Researcher: The target is the peptide maturation system acyl carrier-related protein from Ruminiclostridium cellobioparum.

Target sequence: MKNILSRQSVNEKLSNIFINRFGLDLETVANEDFDRHLLGNVFRLAPRDLVYIYMDIEREFGVSIPDEAVTSGALATINGTIDLICSQLYKIEQDAV

Starting antibody Fv: VH: QVQLQESGPGLVKPSQTLSLTCTVSGGSISSGFDLWSWIRQPPGKGLEWIGVIAYSEYTYYSPSLKSRVSISWDTSKNQFSLKLSSVTPADTAVYYCARLSILLFLGSFQYWGQGTMVTVSS VL: QSALTQPPSVSGTPGQSVTISCAGANNDVGGFDLVSWYQQLPGTAPKLMIYKVSSRPSGIPDRFSGSKSGNTASLTISGLQAEDEADYYCASFSPGGDTVFGTGTKLTVL

Folding the sequences together gives this model.
Amino acid sequence: MKNILSRQSVNEKLSNIFINRFGLDLETVANEDFDRHLLGNVFRLAPRDLVYIYMDIEREFGVSIPDEAVTSGALATINGTIDLICSQLYKIEQDAV
Amino acid sequence: QVQLQESGPGLVKPSQTLSLTCTVSGGSISSGFDLWSWIRQPPGKGLEWIGVIAYSEYTYYSPSLKSRVSISWDTSKNQFSLKLSSVTPADTAVYYCARLSILLFLGSFQYWGQGTMVTVSS
Amino acid sequence: QSALTQPPSVSGTPGQSVTISCAGANNDVGGFDLVSWYQQLPGTAPKLMIYKVSSRPSGIPDRFSGSKSGNTASLTISGLQAEDEADYYCASFSPGGDTVFGTGTKLTVL
Repeated sequence: MKNILSRQSVNEKLSNIFINRFGLDLETVANEDFDRHLLGNVFRLAPRDLVYIYMDIEREFGVSIPDEAVTSGALATINGTIDLICSQLYKIEQDAV
Repeated sequence: QVQLQESGPGLVKPSQTLSLTCTVSGGSISSGFDLWSWIRQPPGKGLEWIGVIAYSEYTYYSPSLKSRVSISWDTSKNQFSLKLSSVTPADTAVYYCARLSILLFLGSFQYWGQGTMVTVSS
Repeated sequence: QSALTQPPSVSGTPGQSVTISCAGANNDVGGFDLVSWYQQLPGTAPKLMIYKVSSRPSGIPDRFSGSKSGNTASLTISGLQAEDEADYYCASFSPGGDTVFGTGTKLTVL
């Protein structure tokens, strides 16, 4: 398995999304802030930013974000988002025939 | 099912503060991704977005109203509120509260209250 | 200050298709990828008909369709029916992070 499920590879692609949308390089974010709410006082993202992140994730990773992941708050933090992407990529690999 | 209901005075005098509350049932306002909005419609006119409140009391207001608008919430009562200061008769409108569904409906308003008419008159 | 421009009115007869346009003055961010459409019957709250330019919520008939080209989004109602007579509003997110509604269109079914 090459690195399609690698957390590092997901982090790097997600960082490019954040750079392109917000000018935010995830390499500059402190590790403890990866669990901060994206709409909260640390990141102060706007509501539309989350919609664009959602659309970019589905396009760039070729995944479908399930409604349960949204309602459970998985996309509220950077770490939650990375975990979700990794989980969806693993499911696609398992379903490949 | 999420339901929203506006409440507050139907008549407000000029120069006073218009104050409305939206009570939410069938879901929590503190879920993290839903945004809670006020929208108004003057009689016979179009919809005008007022603003939203989000997680951690993060707010966005319409630029034309920003200097007079405050949106707040009380999560213990599952409510959010609008204050519009220094009102004039031009603020007469039906006021709606609505849920902005960020991720499920990608920034659209799926759930609306029934609306409440507020008249600004002496 | 960038209200989305809609025609004030459109009309059609039952069975026809009508199209309502929604034009942005300047939309460098979001590019009408986040356009939604609302139907408002007299005396009622608006109802979401289309989101993300062309997606229909559950329960919305497929004769309602959305599209975009450049800075213009369109709502098309095919097989027009009397109950489609209503006011229609588009909305999008602006570059500043606020929501912008269109000026509204009265659809009359003749």

Modeller: Every structure and effect discussed here is predicted, and none is measured.

Researcher: With each chain numbered sequentially, the first round changes light glycine 96 to glutamine. What happens?

Modeller: It is predicted to be neutral, so the starting design remains the parent. Glycine at this CDR-L3 position makes no lasting contact, and glutamine only grazes target Arg48.

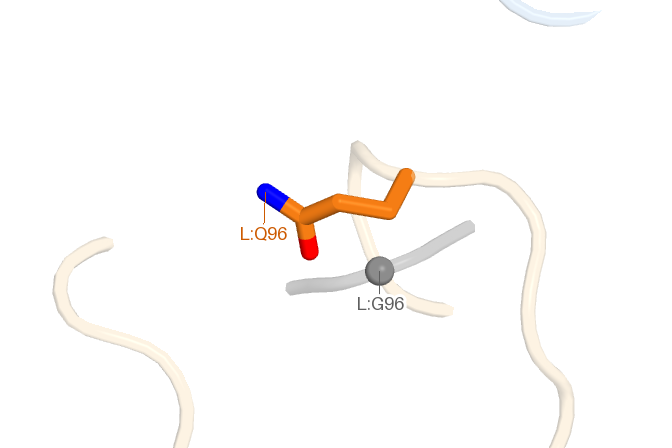
Light glycine 96 to glutamine, with the old binder laid onto the new pose: old side chain gray, new orange, and no target residue (otherwise blue) near enough to draw. In every panel, a dashed line is a polar contact in that particular model; some don't hold up in repeat predictions, and the text doesn't count them.

Researcher: What about heavy leucine 106 to phenylalanine, with light leucine 34 to phenylalanine, serine 55 to threonine and proline 95 to tyrosine?

Modeller: Together they are predicted to improve binding greatly, and this becomes the parent. In CDR-H3, heavy Phe106 trades target Tyr54 for Val51 and Met55, helix residues that light Phe34 in CDR-L1 also covers. Light Tyr95 packs against target Arg48 and makes a backbone hydrogen bond to it, where proline hardly reached. Light Thr55 makes no lasting contact, while light Asp33 gains a hydrogen bond to target Tyr52. Aromatic rings plausibly suit this largely nonpolar surface, but no single substitution can take the credit.

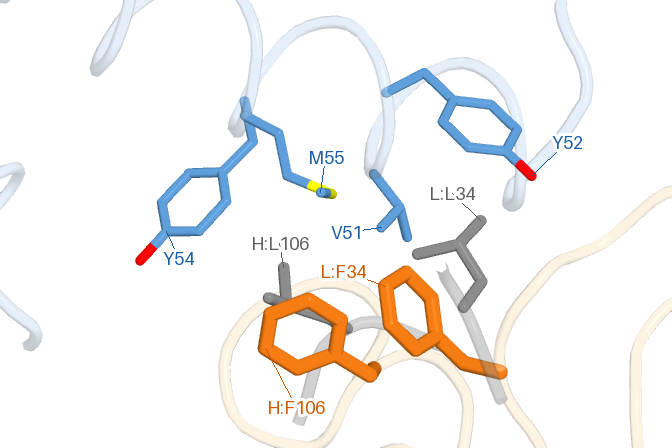
Light leucine 34 and heavy leucine 106 to phenylalanine, with target Val51, Tyr52, Tyr54 and Met55.

Researcher: And heavy leucine 35 to valine, with light phenylalanine 32 to tryptophan, phenylalanine 93 to leucine and serine 94 to arginine?

Modeller: The calculation disfavors the set, so it is dropped. The shorter heavy Val35 and light Leu93 both lose target Pro47. Light Trp32 gives up phenylalanine's packing against target Arg48, Val51 and Tyr52, and light Arg94, like serine, only brushes target Arg48. Lost packing may explain the result, though the blame cannot be divided.

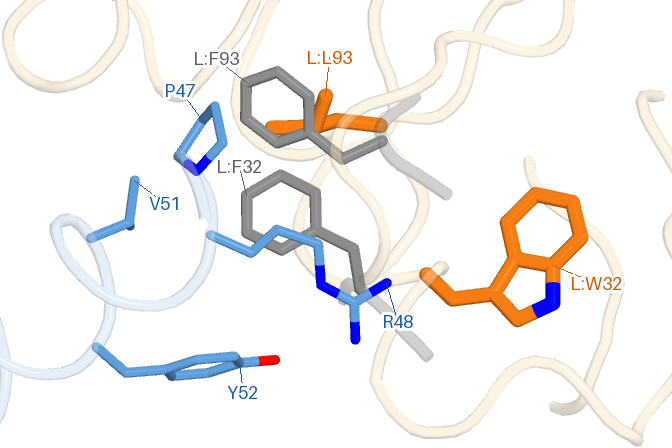
Light phenylalanine 93 to leucine and phenylalanine 32 to tryptophan, with target Pro47, Arg48, Val51 and Tyr52.

Researcher: How does heavy leucine 104 to tryptophan fare?

Modeller: It is predicted to be very harmful. Leucine in CDR-H3 rests against target Asp67 and Val70, while tryptophan exchanges Val70 for Thr71. The large ring may fit poorly there, and leucine stays.

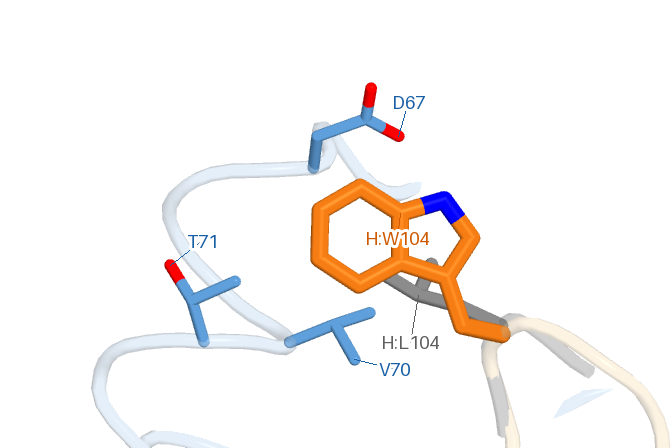
Heavy leucine 104 to tryptophan, with target Asp67, Val70 and Thr71.

Researcher: Next is light aspartate 33 to asparagine.

Modeller: The predicted effect is strongly negative, so aspartate stays. From CDR-L1 it packs against target Tyr52 and hydrogen-bonds to it, whereas asparagine holds no steady contact. Their sizes are similar, which suggests that the charge or hydrogen-bonding pattern of the carboxylate matters.

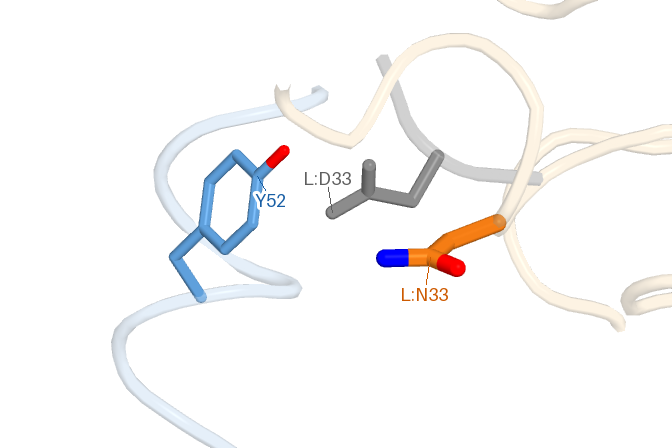
Light aspartate 33 to asparagine, with target Tyr52.

Researcher: What of heavy serine 31 to glycine, leucine 104 to isoleucine and phenylalanine 106 to glutamate, plus light phenylalanine 93 to leucine?

Modeller: They are predicted to impair binding severely and are discarded. The antibody cannot be placed reliably, so its new contacts are unknown. A charge replacing the ring against target Val51 and Met55 could be costly, but this round does not isolate it.

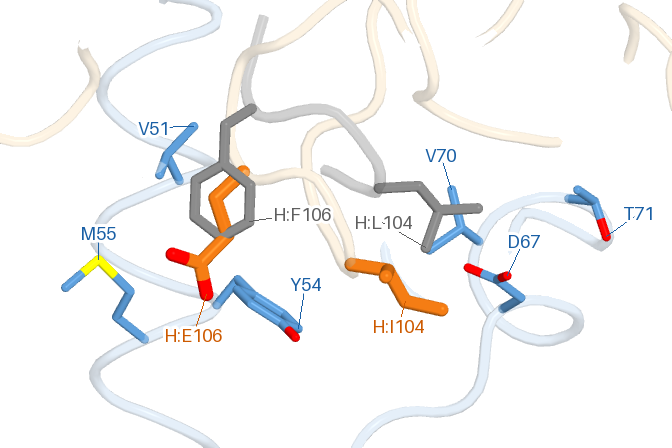
Heavy leucine 104 to isoleucine and phenylalanine 106 to glutamate, with target Val51, Met55, Asp67 and Val70.

Researcher: And heavy leucine 103 to proline?

Modeller: That is predicted to be deleterious, and the parent stands. Leucine reaches a hydrophobic patch of target Leu50, Val51, Tyr54, Val70 and Leu75. Proline loses Leu50 and Leu75, probably because its compact ring cannot extend as far.

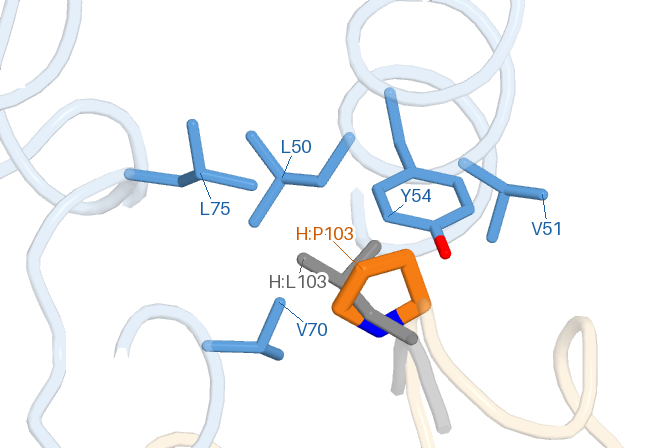
Heavy leucine 103 to proline, with target Leu50, Val51, Tyr54, Val70 and Leu75.

Researcher: What about heavy serine 31 to arginine and leucine 104 to aspartate, with light glycine 31 to lysine and aspartate 33 to tyrosine?

Modeller: The calculation strongly disfavors them, and none is kept. No dependable pose emerges. Judging from the parent, heavy Asp104 might repel target Asp67, and light Tyr33 might disrupt the bonding to target Tyr52, but both are inferences.

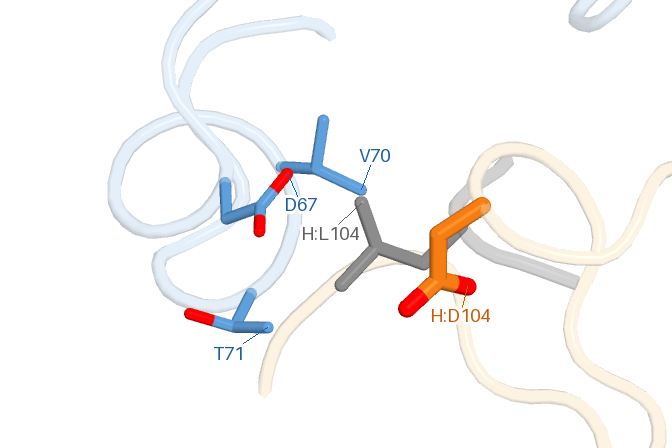
Heavy leucine 104 to aspartate, with target Asp67, Val70 and Thr71.

Researcher: The next round changes light serine 94 to glycine.

Modeller: It is predicted to be beneficial and gives the new parent. Either residue only skims target Arg48, but neighboring light Tyr95 gains a backbone-to-backbone hydrogen bond with that arginine. Heavy Ser56 also picks up target Leu39, while light Asp33 loses a hydrogen bond to target Tyr52. Glycine's flexibility may let CDR-L3 settle more comfortably.

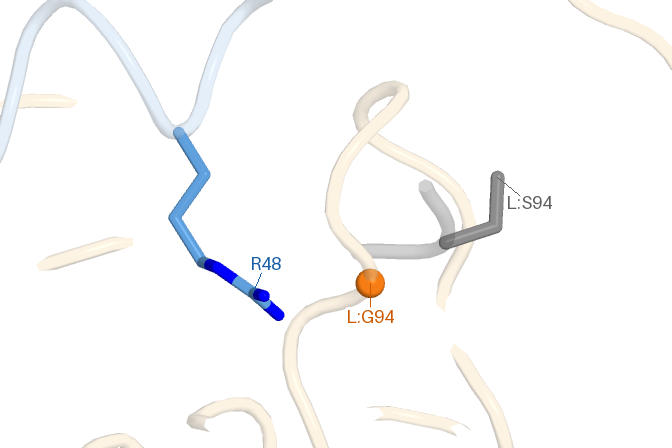
Light serine 94 to glycine, with target Arg48.

Researcher: How about light phenylalanine 93 to aspartate?

Modeller: It is predicted to impair binding, so phenylalanine stays. Aspartate forms a salt bridge with target Arg48, but the ring's packing against target Pro47 and Arg48 goes, as does the existing bridge from light Asp28 to that arginine. The design seems to sacrifice packing just to swap charge partners.

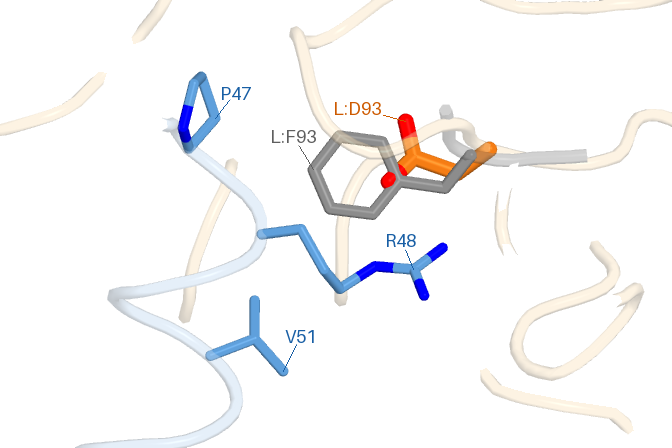
Light phenylalanine 93 to aspartate, with target Pro47, Arg48 and Val51.

Researcher: And light glycine 94 to alanine?

Modeller: The predicted effect is negative, and glycine is retained. Contact with target Arg48 remains marginal, while heavy Phe106 loses the packing it has with target Tyr54 in this parent. Both serine and alanine trail glycine, which points toward backbone freedom or limited room.

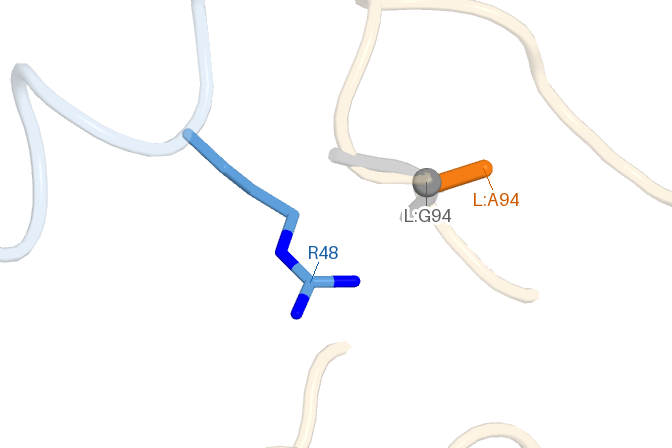
Light glycine 94 to alanine, with target Arg48.

Researcher: What does heavy leucine 35 to phenylalanine do?

Modeller: It is predicted to be harmless, with no gain, and is not adopted. The ring in CDR-H1 keeps target Pro47 and adds Leu39, but broader contact does not bring a better prediction here.

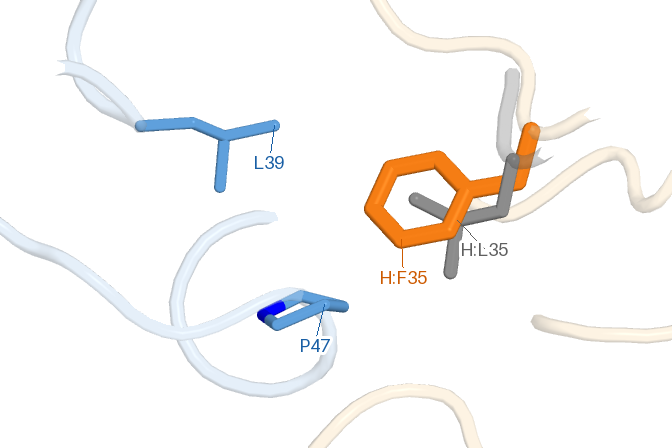
Heavy leucine 35 to phenylalanine, with target Leu39 and Pro47.

Researcher: Then light tyrosine 95 to phenylalanine?

Modeller: That is predicted to be harmful. Phenylalanine preserves the packing against target Ala46, Arg48 and Asp49 and the backbone bond, but loses the hydrogen bond to Asp49. Only the hydroxyl is removed, so that bond probably matters. Tyrosine stays.

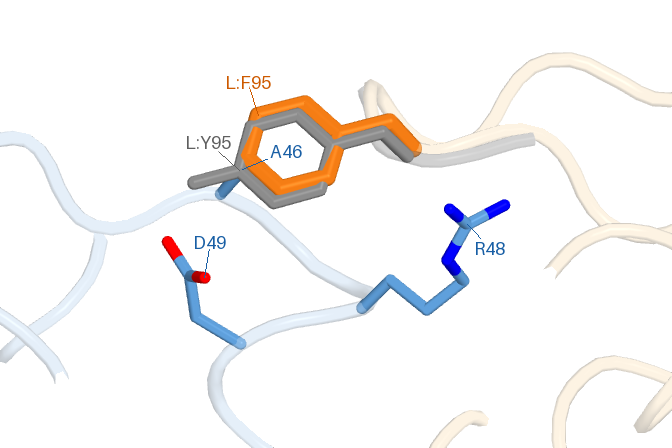
Light tyrosine 95 to phenylalanine, with target Ala46, Arg48 and Asp49.

Researcher: What about heavy phenylalanine 33 to threonine?

Modeller: It is predicted to be helpful and is carried into the parent. In CDR-H1, threonine keeps target Leu50 and Ala76 while releasing His37 and Leu75. Other residues take those up: heavy Gly32 makes a backbone hydrogen bond to His37, and heavy Leu103 regains Leu75. The smaller side chain may let them approach.

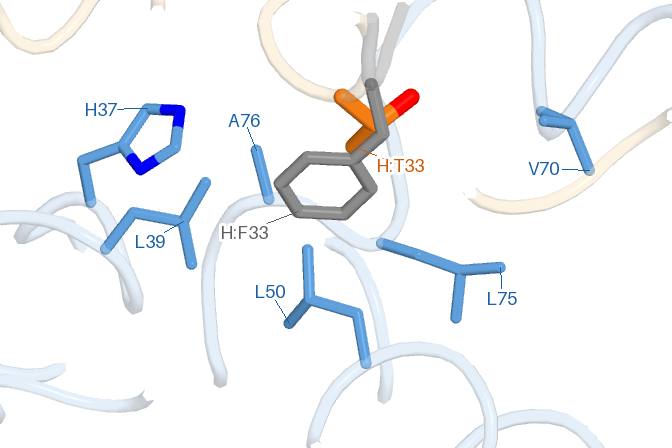
Heavy phenylalanine 33 to threonine, with target His37, Leu50, Leu75 and Ala76.

Researcher: And heavy isoleucine 102 to glycine?

Modeller: It is predicted to be highly deleterious and is dropped. Isoleucine sits against target Pro47 and Leu50. With glycine the pose shifts, this position merely brushes target Val70 and Thr71, and heavy Leu103 loses target Val51. The isoleucine appears to anchor CDR-H3.

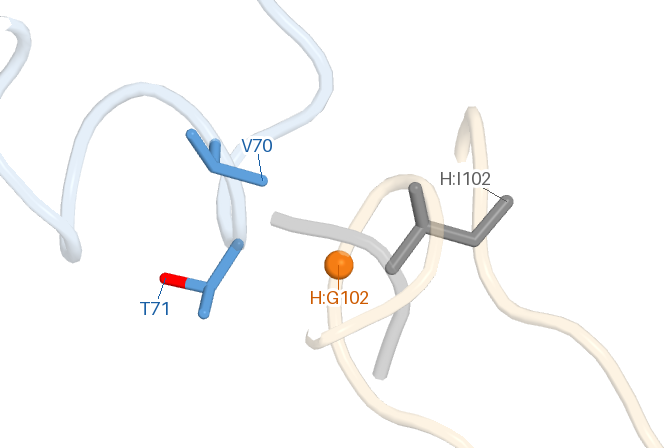
Heavy isoleucine 102 to glycine, with the old binder laid onto the new pose beside target Val70 and Thr71.

Researcher: Next is heavy tyrosine 55 to asparagine.

Modeller: The predicted effect is neutral, leaving the parent unchanged. Tyrosine in CDR-H2 has no persistent contact here, whereas asparagine hydrogen-bonds to target His37. That bond may only repay the cost of displacing water.

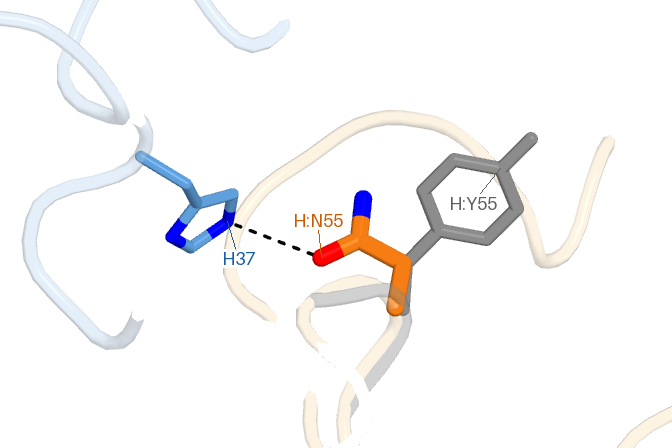
Heavy tyrosine 55 to asparagine, with target His37.

Researcher: How does heavy glutamine 110 to alanine fare?

Modeller: It is predicted to be harmless but no better, so glutamine stays. Neither residue engages the target from this part of CDR-H3.

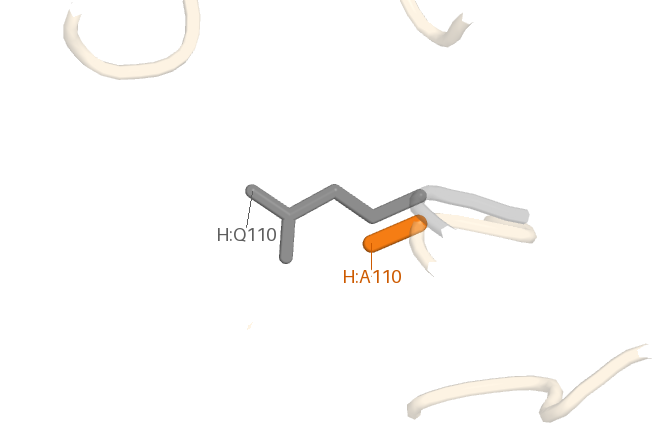
Heavy glutamine 110 to alanine, with no target residue close enough to draw.

Researcher: And heavy isoleucine 29 to proline?

Modeller: The calculation neither favors nor disfavors it, and the parent stands. This CDR-H1 position has no stable target contact either way. Heavy Ser56 loses target Leu39, apparently at little cost.

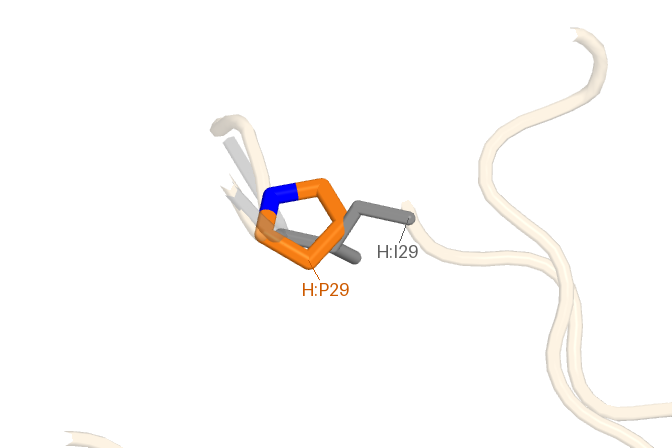
Heavy isoleucine 29 to proline, with no target residue near enough to show.

Researcher: Which design comes out best overall?

Modeller: The one carrying heavy Thr33 and Phe106 with light Phe34, Thr55, Gly94 and Tyr95. It is predicted to bind far better than the start, with a confidently modelled interface.

Final sequence: VH: QVQLQESGPGLVKPSQTLSLTCTVSGGSISSGTDLWSWIRQPPGKGLEWIGVIAYSEYTYYSPSLKSRVSISWDTSKNQFSLKLSSVTPADTAVYYCARLSILLFFGSFQYWGQGTMVTVSS VL: QSALTQPPSVSGTPGQSVTISCAGANNDVGGFDFVSWYQQLPGTAPKLMIYKVSTRPSGIPDRFSGSKSGNTASLTISGLQAEDEADYYCASFGYGGDTVFGTGTKLTVL

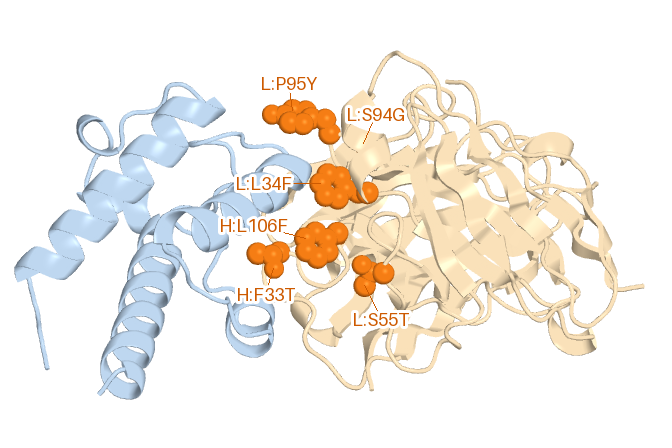
The whole final complex, target pale blue and binder pale orange, with side chains that differ from the start as orange spheres.

Researcher: What does this target want from a binder?

Modeller: The predictions favor hydrophobic cover for its helices. Aliphatic heavy Ile102, Leu103 and Leu104 span the target from Pro47 and Leu50 to Val70 and Leu75. Aromatic heavy Phe106 and light Phe34, introduced as part of a group, flank target Val51. Around target Arg48, they favor light Phe93 for packing, Gly94 probably for flexibility, and Tyr95 with its hydroxyl for target Asp49, while light Asp28 supplies a salt bridge. Light position 33 does best as aspartate, heavy 33 prefers threonine to phenylalanine, and heavy 35 accepts leucine or phenylalanine.

The predictions argue against glycine at heavy 102, proline at heavy 103, tryptophan at heavy 104, and trading the light Phe93 ring for a salt bridge. Charges in the hydrophobic stretch of CDR-H3 also look unfavorable, though they appear only alongside other substitutions.